# Mutating a minibinder against ALG13

The target is the UDP-N-acetylglucosamine transferase subunit ALG13 from Heterotrichida.

Target sequence: MSVFVTVGTTKFEELIKAIDTDEVLEALRDQGLTKVLCQIGNGEFTPESEFFRFSPSLDEFMENADLIISHAGAGSILEALRKNKKLIVVVNQKLMDNHQLEIAKELSDRNHLIMCENPDELSSAVRKLETAEIKPLPPSNTQELMQEIVDLLN

Starting binder sequence: SSLSRSSSGESPANRAIRRAVLAEARELKRKFERSPNGEELRREFFREFPEVAAEAAANPSYGYLDFYRLILRYQPRL

Backbone model:
């Protein structure tokens, strides 16, 4: 089973360093997650695990993964959830983007993903997967949102 | 405000996502207003919109994502 780690377009060396620790790698291996691929962006730190910096699309990497570990970017979160992937969202303590944190908290509170508030706690977040009941999103009112977008932009 | 109108049957998770989509749409509105080619970009957006809306309706559990992806294509964040 495989893990895809992504920082999107951000610089999030603390996440990449955390995934590269014996503690986190052991927690992953104990669940059969033995192949780790890291998308590290512009960060200078390079992990021992396989990595790349950027790709025109992350779609194939997300599709092939059994677990996604992601920065708290709303786009990355929603892409992973649309693909029905297990998702751990790791908060970057150096960034203060409250609306993306709000999304991660609401989804975590409803068991749609696991939120890891600090990279130092990543092993604990990985261990939570063993007992988590991850739930799909319930249906949304797409017609209402469609009309709100039209009213706003037209 | 849309919050009281949208609360009929909507989960807190979907409400948070809808809020995020509309926040990005407001940023896109500002981009359309400030960009020299903003009118052309707005016309391109609305040329794509009906197909995206149809795809969103066909998959209600993740339909908000289709709108989010379209908006971000015109308002990418680095």
């Amino acid at each position: 089973m495989s893990v895809f780690v992504t920082v999107g377009t951000t610089k999030f060396e603390e996440l990449i360093k955390a995934i590269d620790t014996d503690e986190v790698l052991e927690a992953l291996r104990d669940q059969g997650l033995t192949k780790v691929l890291c998308q590290i962006g512009n960060g200078e730190f390079t992990p021992e695990s396989e990595f790349f910096r950027f790709s025109p699309s992350l779609d194939e990497f997300m599709e092939n993964a059994d677990l996604i570990i992601s920065h708290a970017g709303a786009g990355s979160i929603l892409e992973a959830l649309r693909k029905n992937k297990k998702l751990i969202v790791v908060v970057n303590q150096k960034l203060m983007d409250n609306h993306q944190l709000e999304i991660a908290k609401e989804l975590s509170d409803r068991n749609h993903l696991i939120m890891c508030e600090n990279p130092d706690e990543l092993s604990s977040a990985v261990r939570k997967l063993e007992t988590a009941e991850i739930k799909p999103l319930p249906p949304s009112n797409t017609q209402e949102l469609m009309q709100e977008i039209v009213d706003l932009l037209n | 405000s849309s919050l009281s109108r949208s609360s009929s049957g909507e989960s807190p998770a979907n409400r948070a996502i809808r809020r995020a989509v509309l926040a990005e749409a407001r940023e896109l509105k500002r981009k359309f207003e400030r960009s020299p080619n903003g009118e052309e970009l707005r016309r391109e957006f609305f040329r794509e919109f009906p197909e995206v809306a149809a795809e969103a309706a066909a998959n209600p559990s993740y339909g908000y994502l289709d709108f989010y992806r379209l908006i971000l294509r015109y308002q990418p964040r680095l």

All structures and binding changes here are computational predictions, not measurements.

## 1. F45N

Binder F45, in helix 2, rests against target I149 and L153. Its mutation to asparagine ranks far worse than the starting design, which remains the baseline. N45 makes no lasting target contact, the binder shifts, and its R18 loses a salt bridge to target E148. A small polar amide is probably a poor partner for these aliphatic side chains.

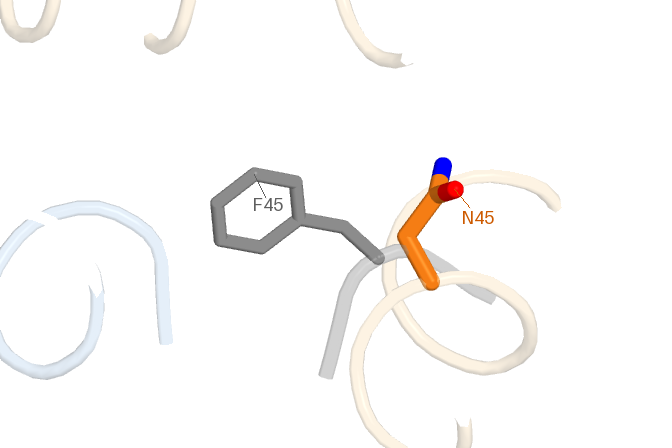
F45N with the old binder overlaid on the new pose, the old side chain gray and the new orange; target residues, blue in other close-ups, are too distant to draw. Here and below, any dashes link polar atoms that lie close in one sampled model; the text counts only contacts that most of the models share.

## 2. L72M

Binder L72, in helix 3, has no consistent contact with the target. Methionine here is predicted to improve binding, and L72M joins the baseline. M72 does not engage the target either, so the contacts leave the gain unexplained.

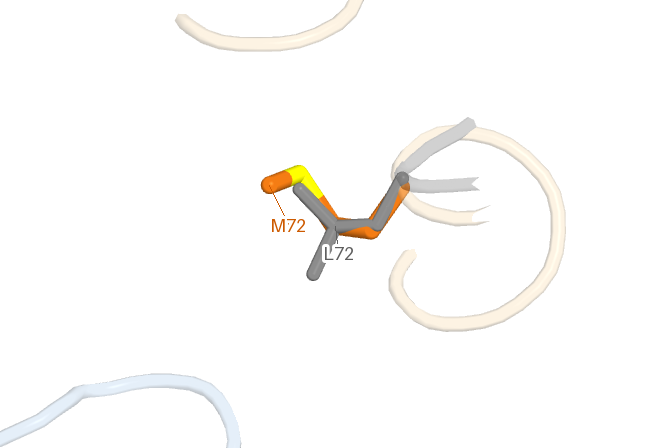
L72M, with no target residue near enough to draw.

## 3. R26K

In binder helix 1, R26 lies against target L152. Lysine ranks about the same, and the baseline keeps arginine. K26 meets the same leucine, suggesting that either long aliphatic stem serves.

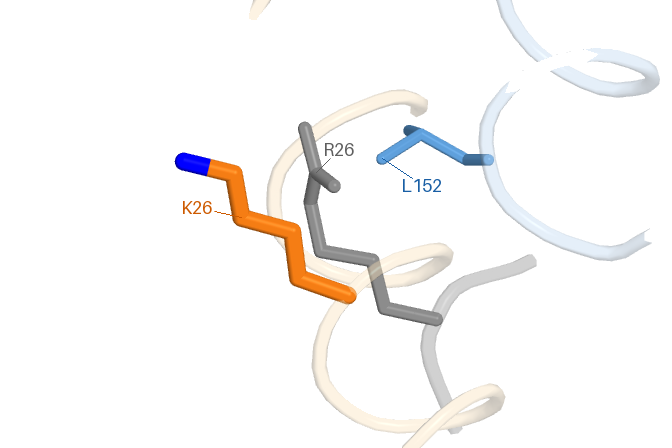
R26K beside target L152.

## 4. E24F

Binder E24, in helix 1, only grazes target H99. Phenylalanine is strongly disfavored by the calculation and is dropped. The variant cannot be placed reliably on the target, so its contacts offer no explanation. A bulky ring may fit poorly at this edge of the interface.

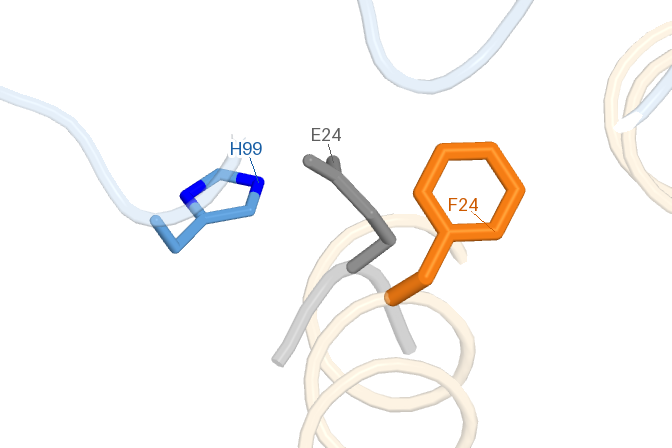
E24F near target H99, with the variant overlaid on the earlier pose.

## 5. F45V

This variant puts valine in place of binder F45, the ring that covers target I149 and L153. It is far inferior by the score, and phenylalanine stays. V45 just brushes target L153. Taken with F45N, this suggests that the position needs reach as well as hydrophobicity.

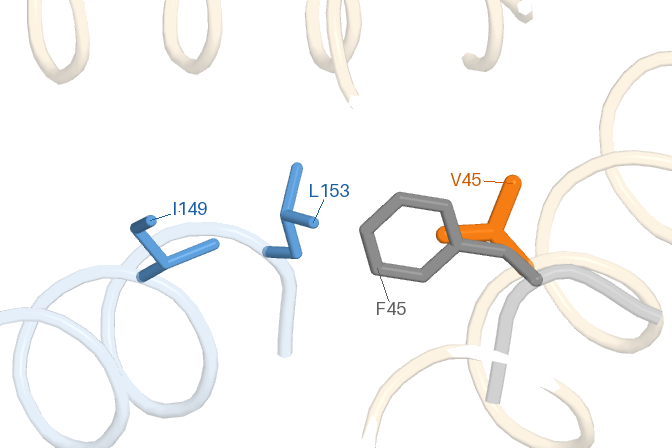
F45V with target I149 and L153.

## 6. P60Q

Binder P60, in helix 3, touches target P139 and hydrogen-bonds through its backbone to target S140. Glutamine leaves predicted binding essentially unchanged and is not adopted. Q60 gives up the P139 contact but keeps the hydrogen bonds. Reliance on the main chain probably explains the tolerance.

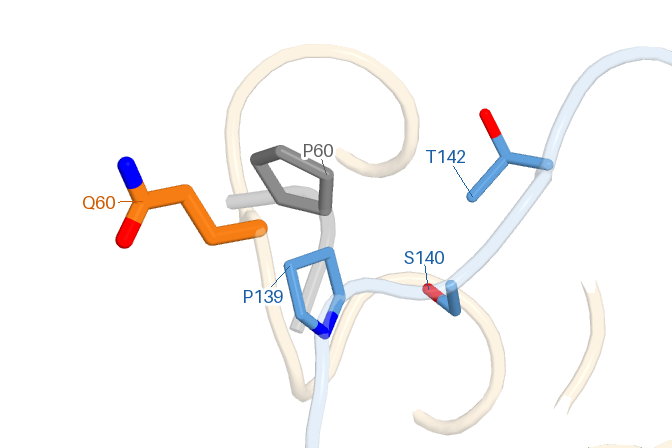
P60Q with target P139, S140 and T142.

## 7. F67W

From helix 3, binder F67 nestles among target T142, L145, M146 and I149. Tryptophan is computed to be highly unfavorable, so the baseline stands. W67 keeps these partners except T142, while binder N14 and K29 lose their packing against target S140 and L152, respectively. The larger indole may fit this hydrophobic patch only by disturbing other parts of the interface.

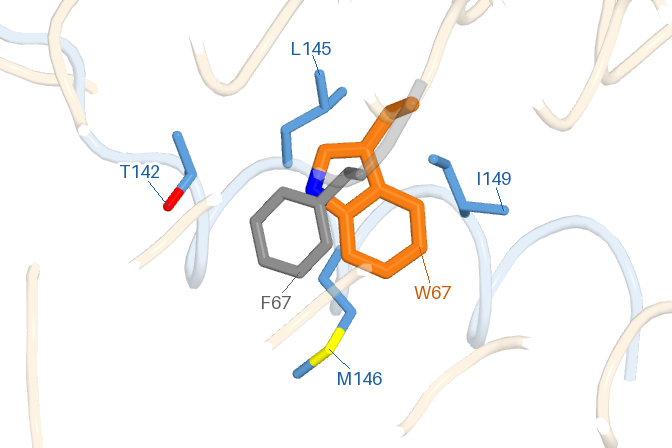
F67W among target T142, L145, M146 and I149.

## 8. A23R

Binder A23, in helix 1, has no regular partner on the target. Arginine ranks better, and A23R is carried forward alongside L72M. R23 both lies against target H99 and hydrogen-bonds to it. Its length and polar tip apparently bridge a gap that a methyl group cannot.

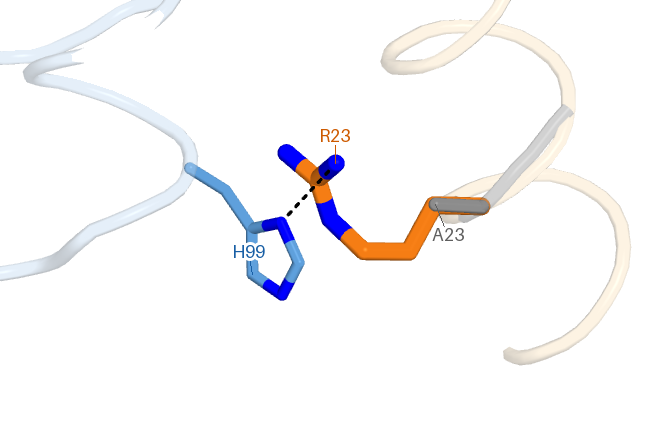
A23R beside target H99.

## 9. R23S

Serine now replaces binder R23, which meets target H99 through packing and a hydrogen bond. The mutation is predicted to impair binding, and arginine is retained. S23 still hydrogen-bonds to the histidine but no longer packs against it. Arginine's advantage therefore seems to involve the contact surface of its long side chain.

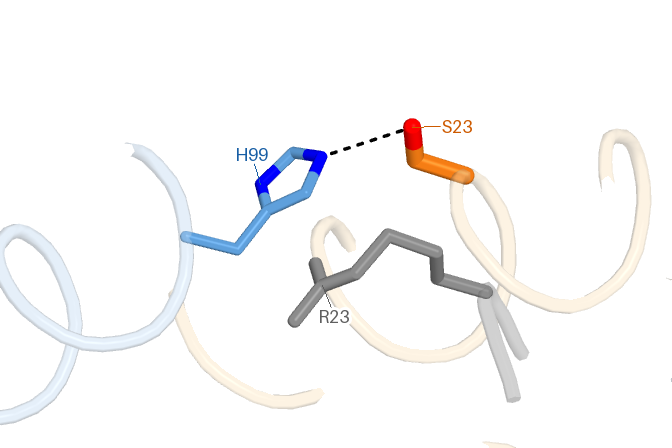
R23S beside target H99.

## 10. L65F

Binder L65, in helix 3, sits against target L78, L81 and R82. The calculation has no clear preference between it and phenylalanine, so the baseline is unchanged. F65 keeps those contacts and adds target L137, but binder I17 loses its own contact with L137. Gain and loss may cancel.

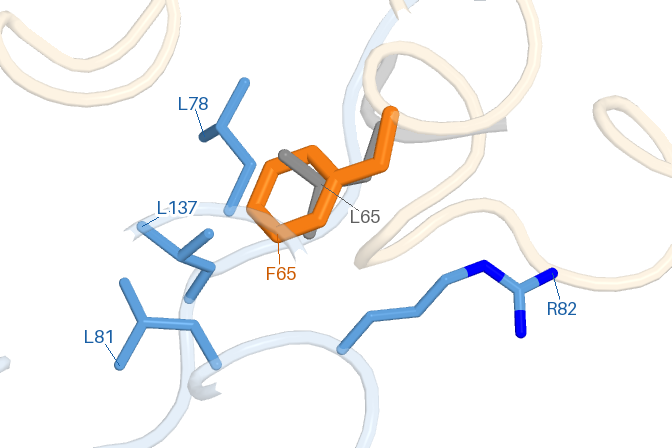
L65F with target L78, L81, R82 and L137.

## 11. A13Q

In helix 1, binder A13 makes only glancing contact with target E106, L107, R110, H112 and L137. Glutamine ranks about level and is not kept. Q13 hydrogen-bonds to target R110 and H112 and leans on both, as well as on P138. The new bonds may only repay the cost of stripping water from the polar groups.

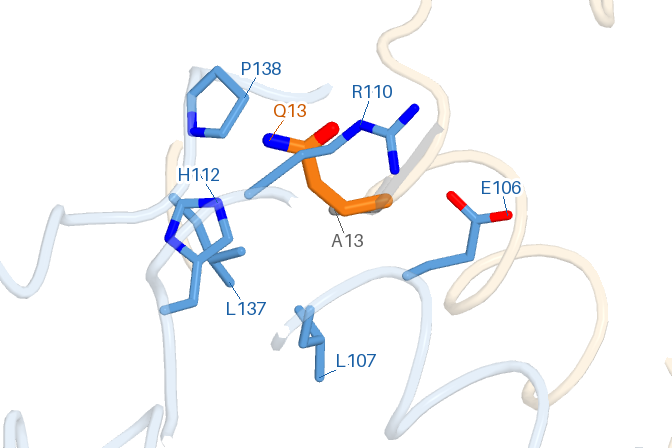
A13Q among target E106, L107, R110, H112, L137 and P138.

## 12. Y62K + L65P

Two residues in binder helix 3 change together. Y62, which touches target L81 and R82, becomes lysine, and L65, which touches target L78, L81 and R82, becomes proline. The pair is favored by the calculation, and both mutations enter the baseline.

K62 lies along target R82 and hydrogen-bonds to its backbone, while P65 contacts target L78, R82 and L137. Elsewhere, binder V21 gains target I149, and binder A53 and F67 lose target M146 and T142, respectively. Lysine's amine suits a backbone carbonyl, and proline offers a compact nonpolar surface. Either could contribute, but neither mutation is tested alone.

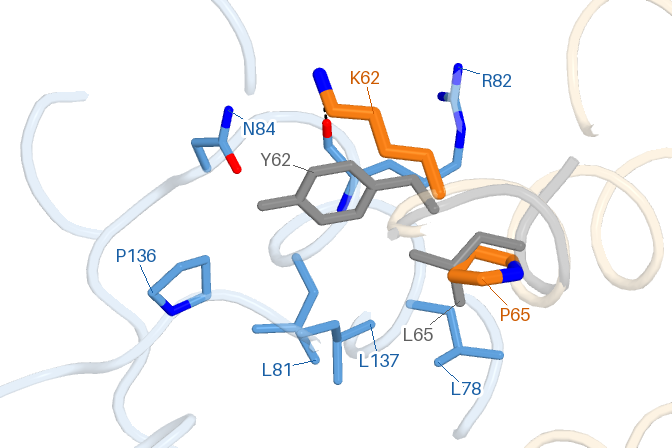
Y62K + L65P with target residues including L78, L81, R82 and L137.

## 13. A20E

Binder A20, in helix 1, contacts target I103. Glutamate is computed to be roughly neutral, and alanine stays. E20 reaches target A74 as well as I103, and binder K29 gains a hydrogen bond to the backbone of target L152, but binder V21 loses target I149. There seems to be room for a longer side chain, without net benefit.

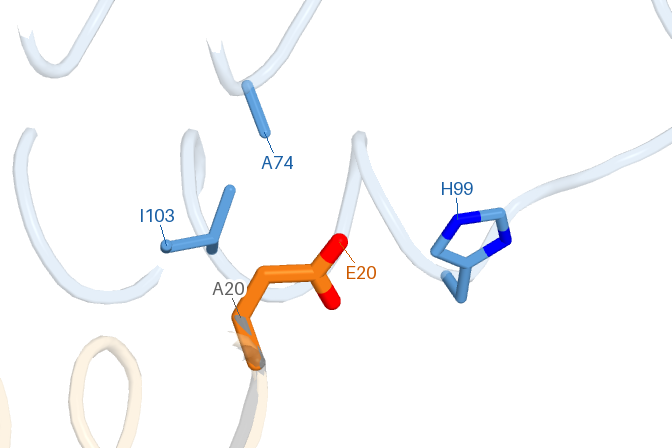
A20E with target A74, H99 and I103.

## 14. D66P

Binder D66, in helix 3, forms a salt bridge with target R82. Proline here ranks far worse and is discarded. P66 has no persistent target contact, and the salt bridge from binder R19 to target E102 also disappears. Lost charge pairing is a likely cause, although a second proline directly after binder P65 may also distort the helix.

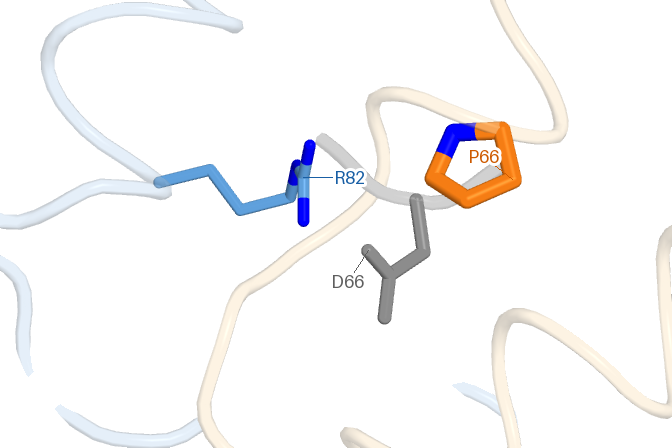
D66P beside target R82.

## 15. R42K

From helix 2, binder R42 hydrogen-bonds to the backbone of target L153. Lysine is predicted to impair binding severely, so arginine remains. K42 keeps the bond, yet the pose moves: binder R19, F45 and A56 lose target E102, I149 and T142, respectively, while other contacts form. Arginine's longer reach may let it make this bond without displacing the binder.

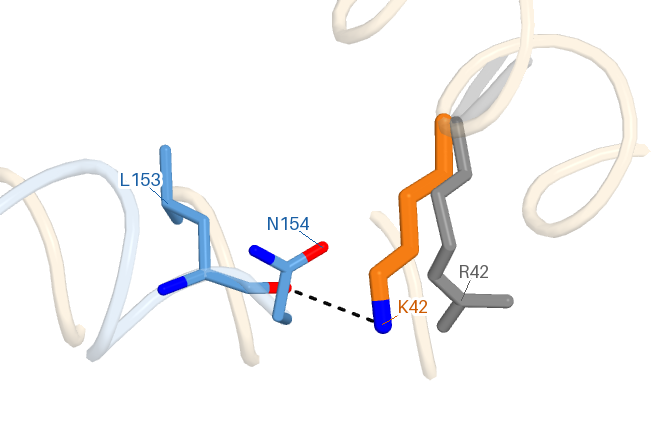
R42K near target L153 and N154, with the old binder overlaid on the new pose.

## 16. S2L

S2, in the binder's N-terminal loop, makes no sustained target contact. Leucine is about equal by the score and is not retained. L2 likewise finds no partner, which probably explains the indifference.

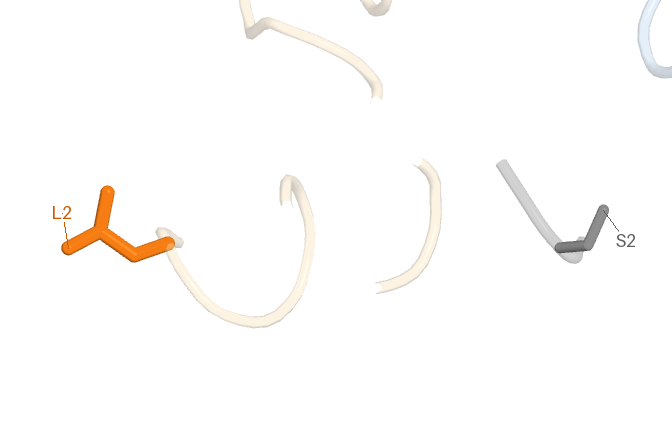
S2L with the old binder overlaid on the new pose and no target residue near enough to draw.

## 17. S11E

Binder S11, in the loop before helix 1, lightly brushes target P138. Glutamate makes little difference to the ranking, and the baseline keeps serine. E11 settles against that proline, as does binder N14, but this peripheral packing appears to add little.

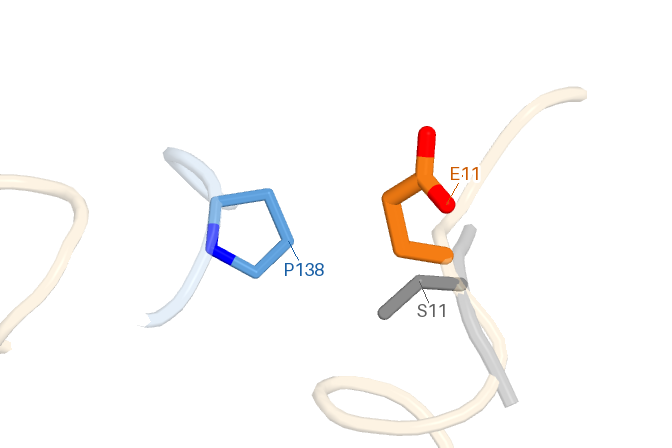
S11E beside target P138.

## 18. R19K

Binder R19, in helix 1, forms a salt bridge with target E102. Lysine is heavily disfavored by the calculation and is rejected. Despite its positive charge, K19 holds no stable target contact. The binder shifts, and its F45, A56 and P60 lose target I149, T142 and P139, respectively. The bridge may need arginine's length and forked guanidinium group.

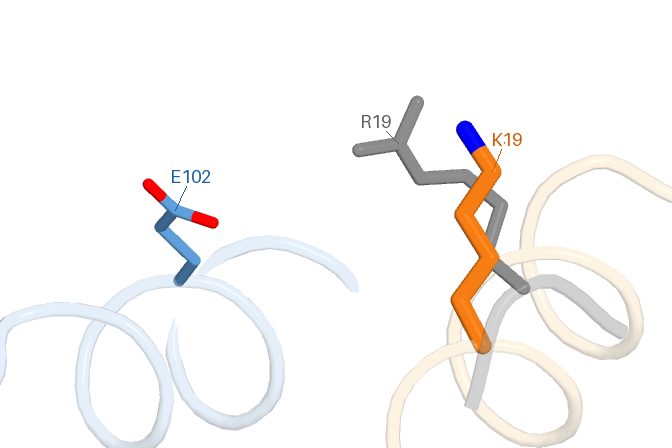
R19K beside target E102.

## The final design and what ALG13 wants

The best design carries A23R + Y62K + L65P + L72M. It ranks far better than the starting binder, and its interface is predicted with confidence.

Final binder sequence: SSLSRSSSGESPANRAIRRAVLREARELKRKFERSPNGEELRREFFREFPEVAAEAAANPSKGYPDFYRLIMRYQPRL

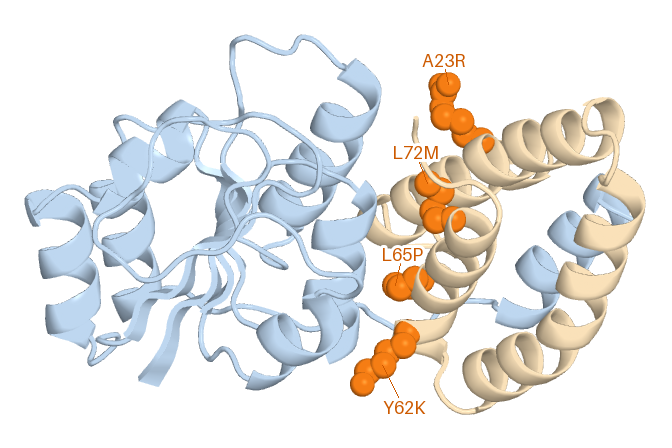
The final complex, with the target pale blue, the binder pale orange and the side chains that differ from the start as orange spheres.

The predictions favor a well-fitted hydrophobic face against the target's C-terminal helix. Binder F45, F46, F49 and F67 together cover target L145, M146, I149, V150 and L153. Where tested, phenylalanine is strongly preferred: over asparagine or valine at 45, and over tryptophan at 67.

Around that face, they favor binder arginines at 19, for target E102, at 42, for the backbone of target L153, and at 23, for packing against target H99. In binder helix 3, they favor aspartate at 66 opposite target R82, the K62 and P65 pair beside it, and, for no evident reason, methionine at 72.

They argue against lysine at binder positions 19 and 42, although it preserves the charge, and against phenylalanine at 24 and proline at 66. The mutations tried at 2, 11, 13, 20, 26 and 60 are tolerated without gain, even where they add contacts.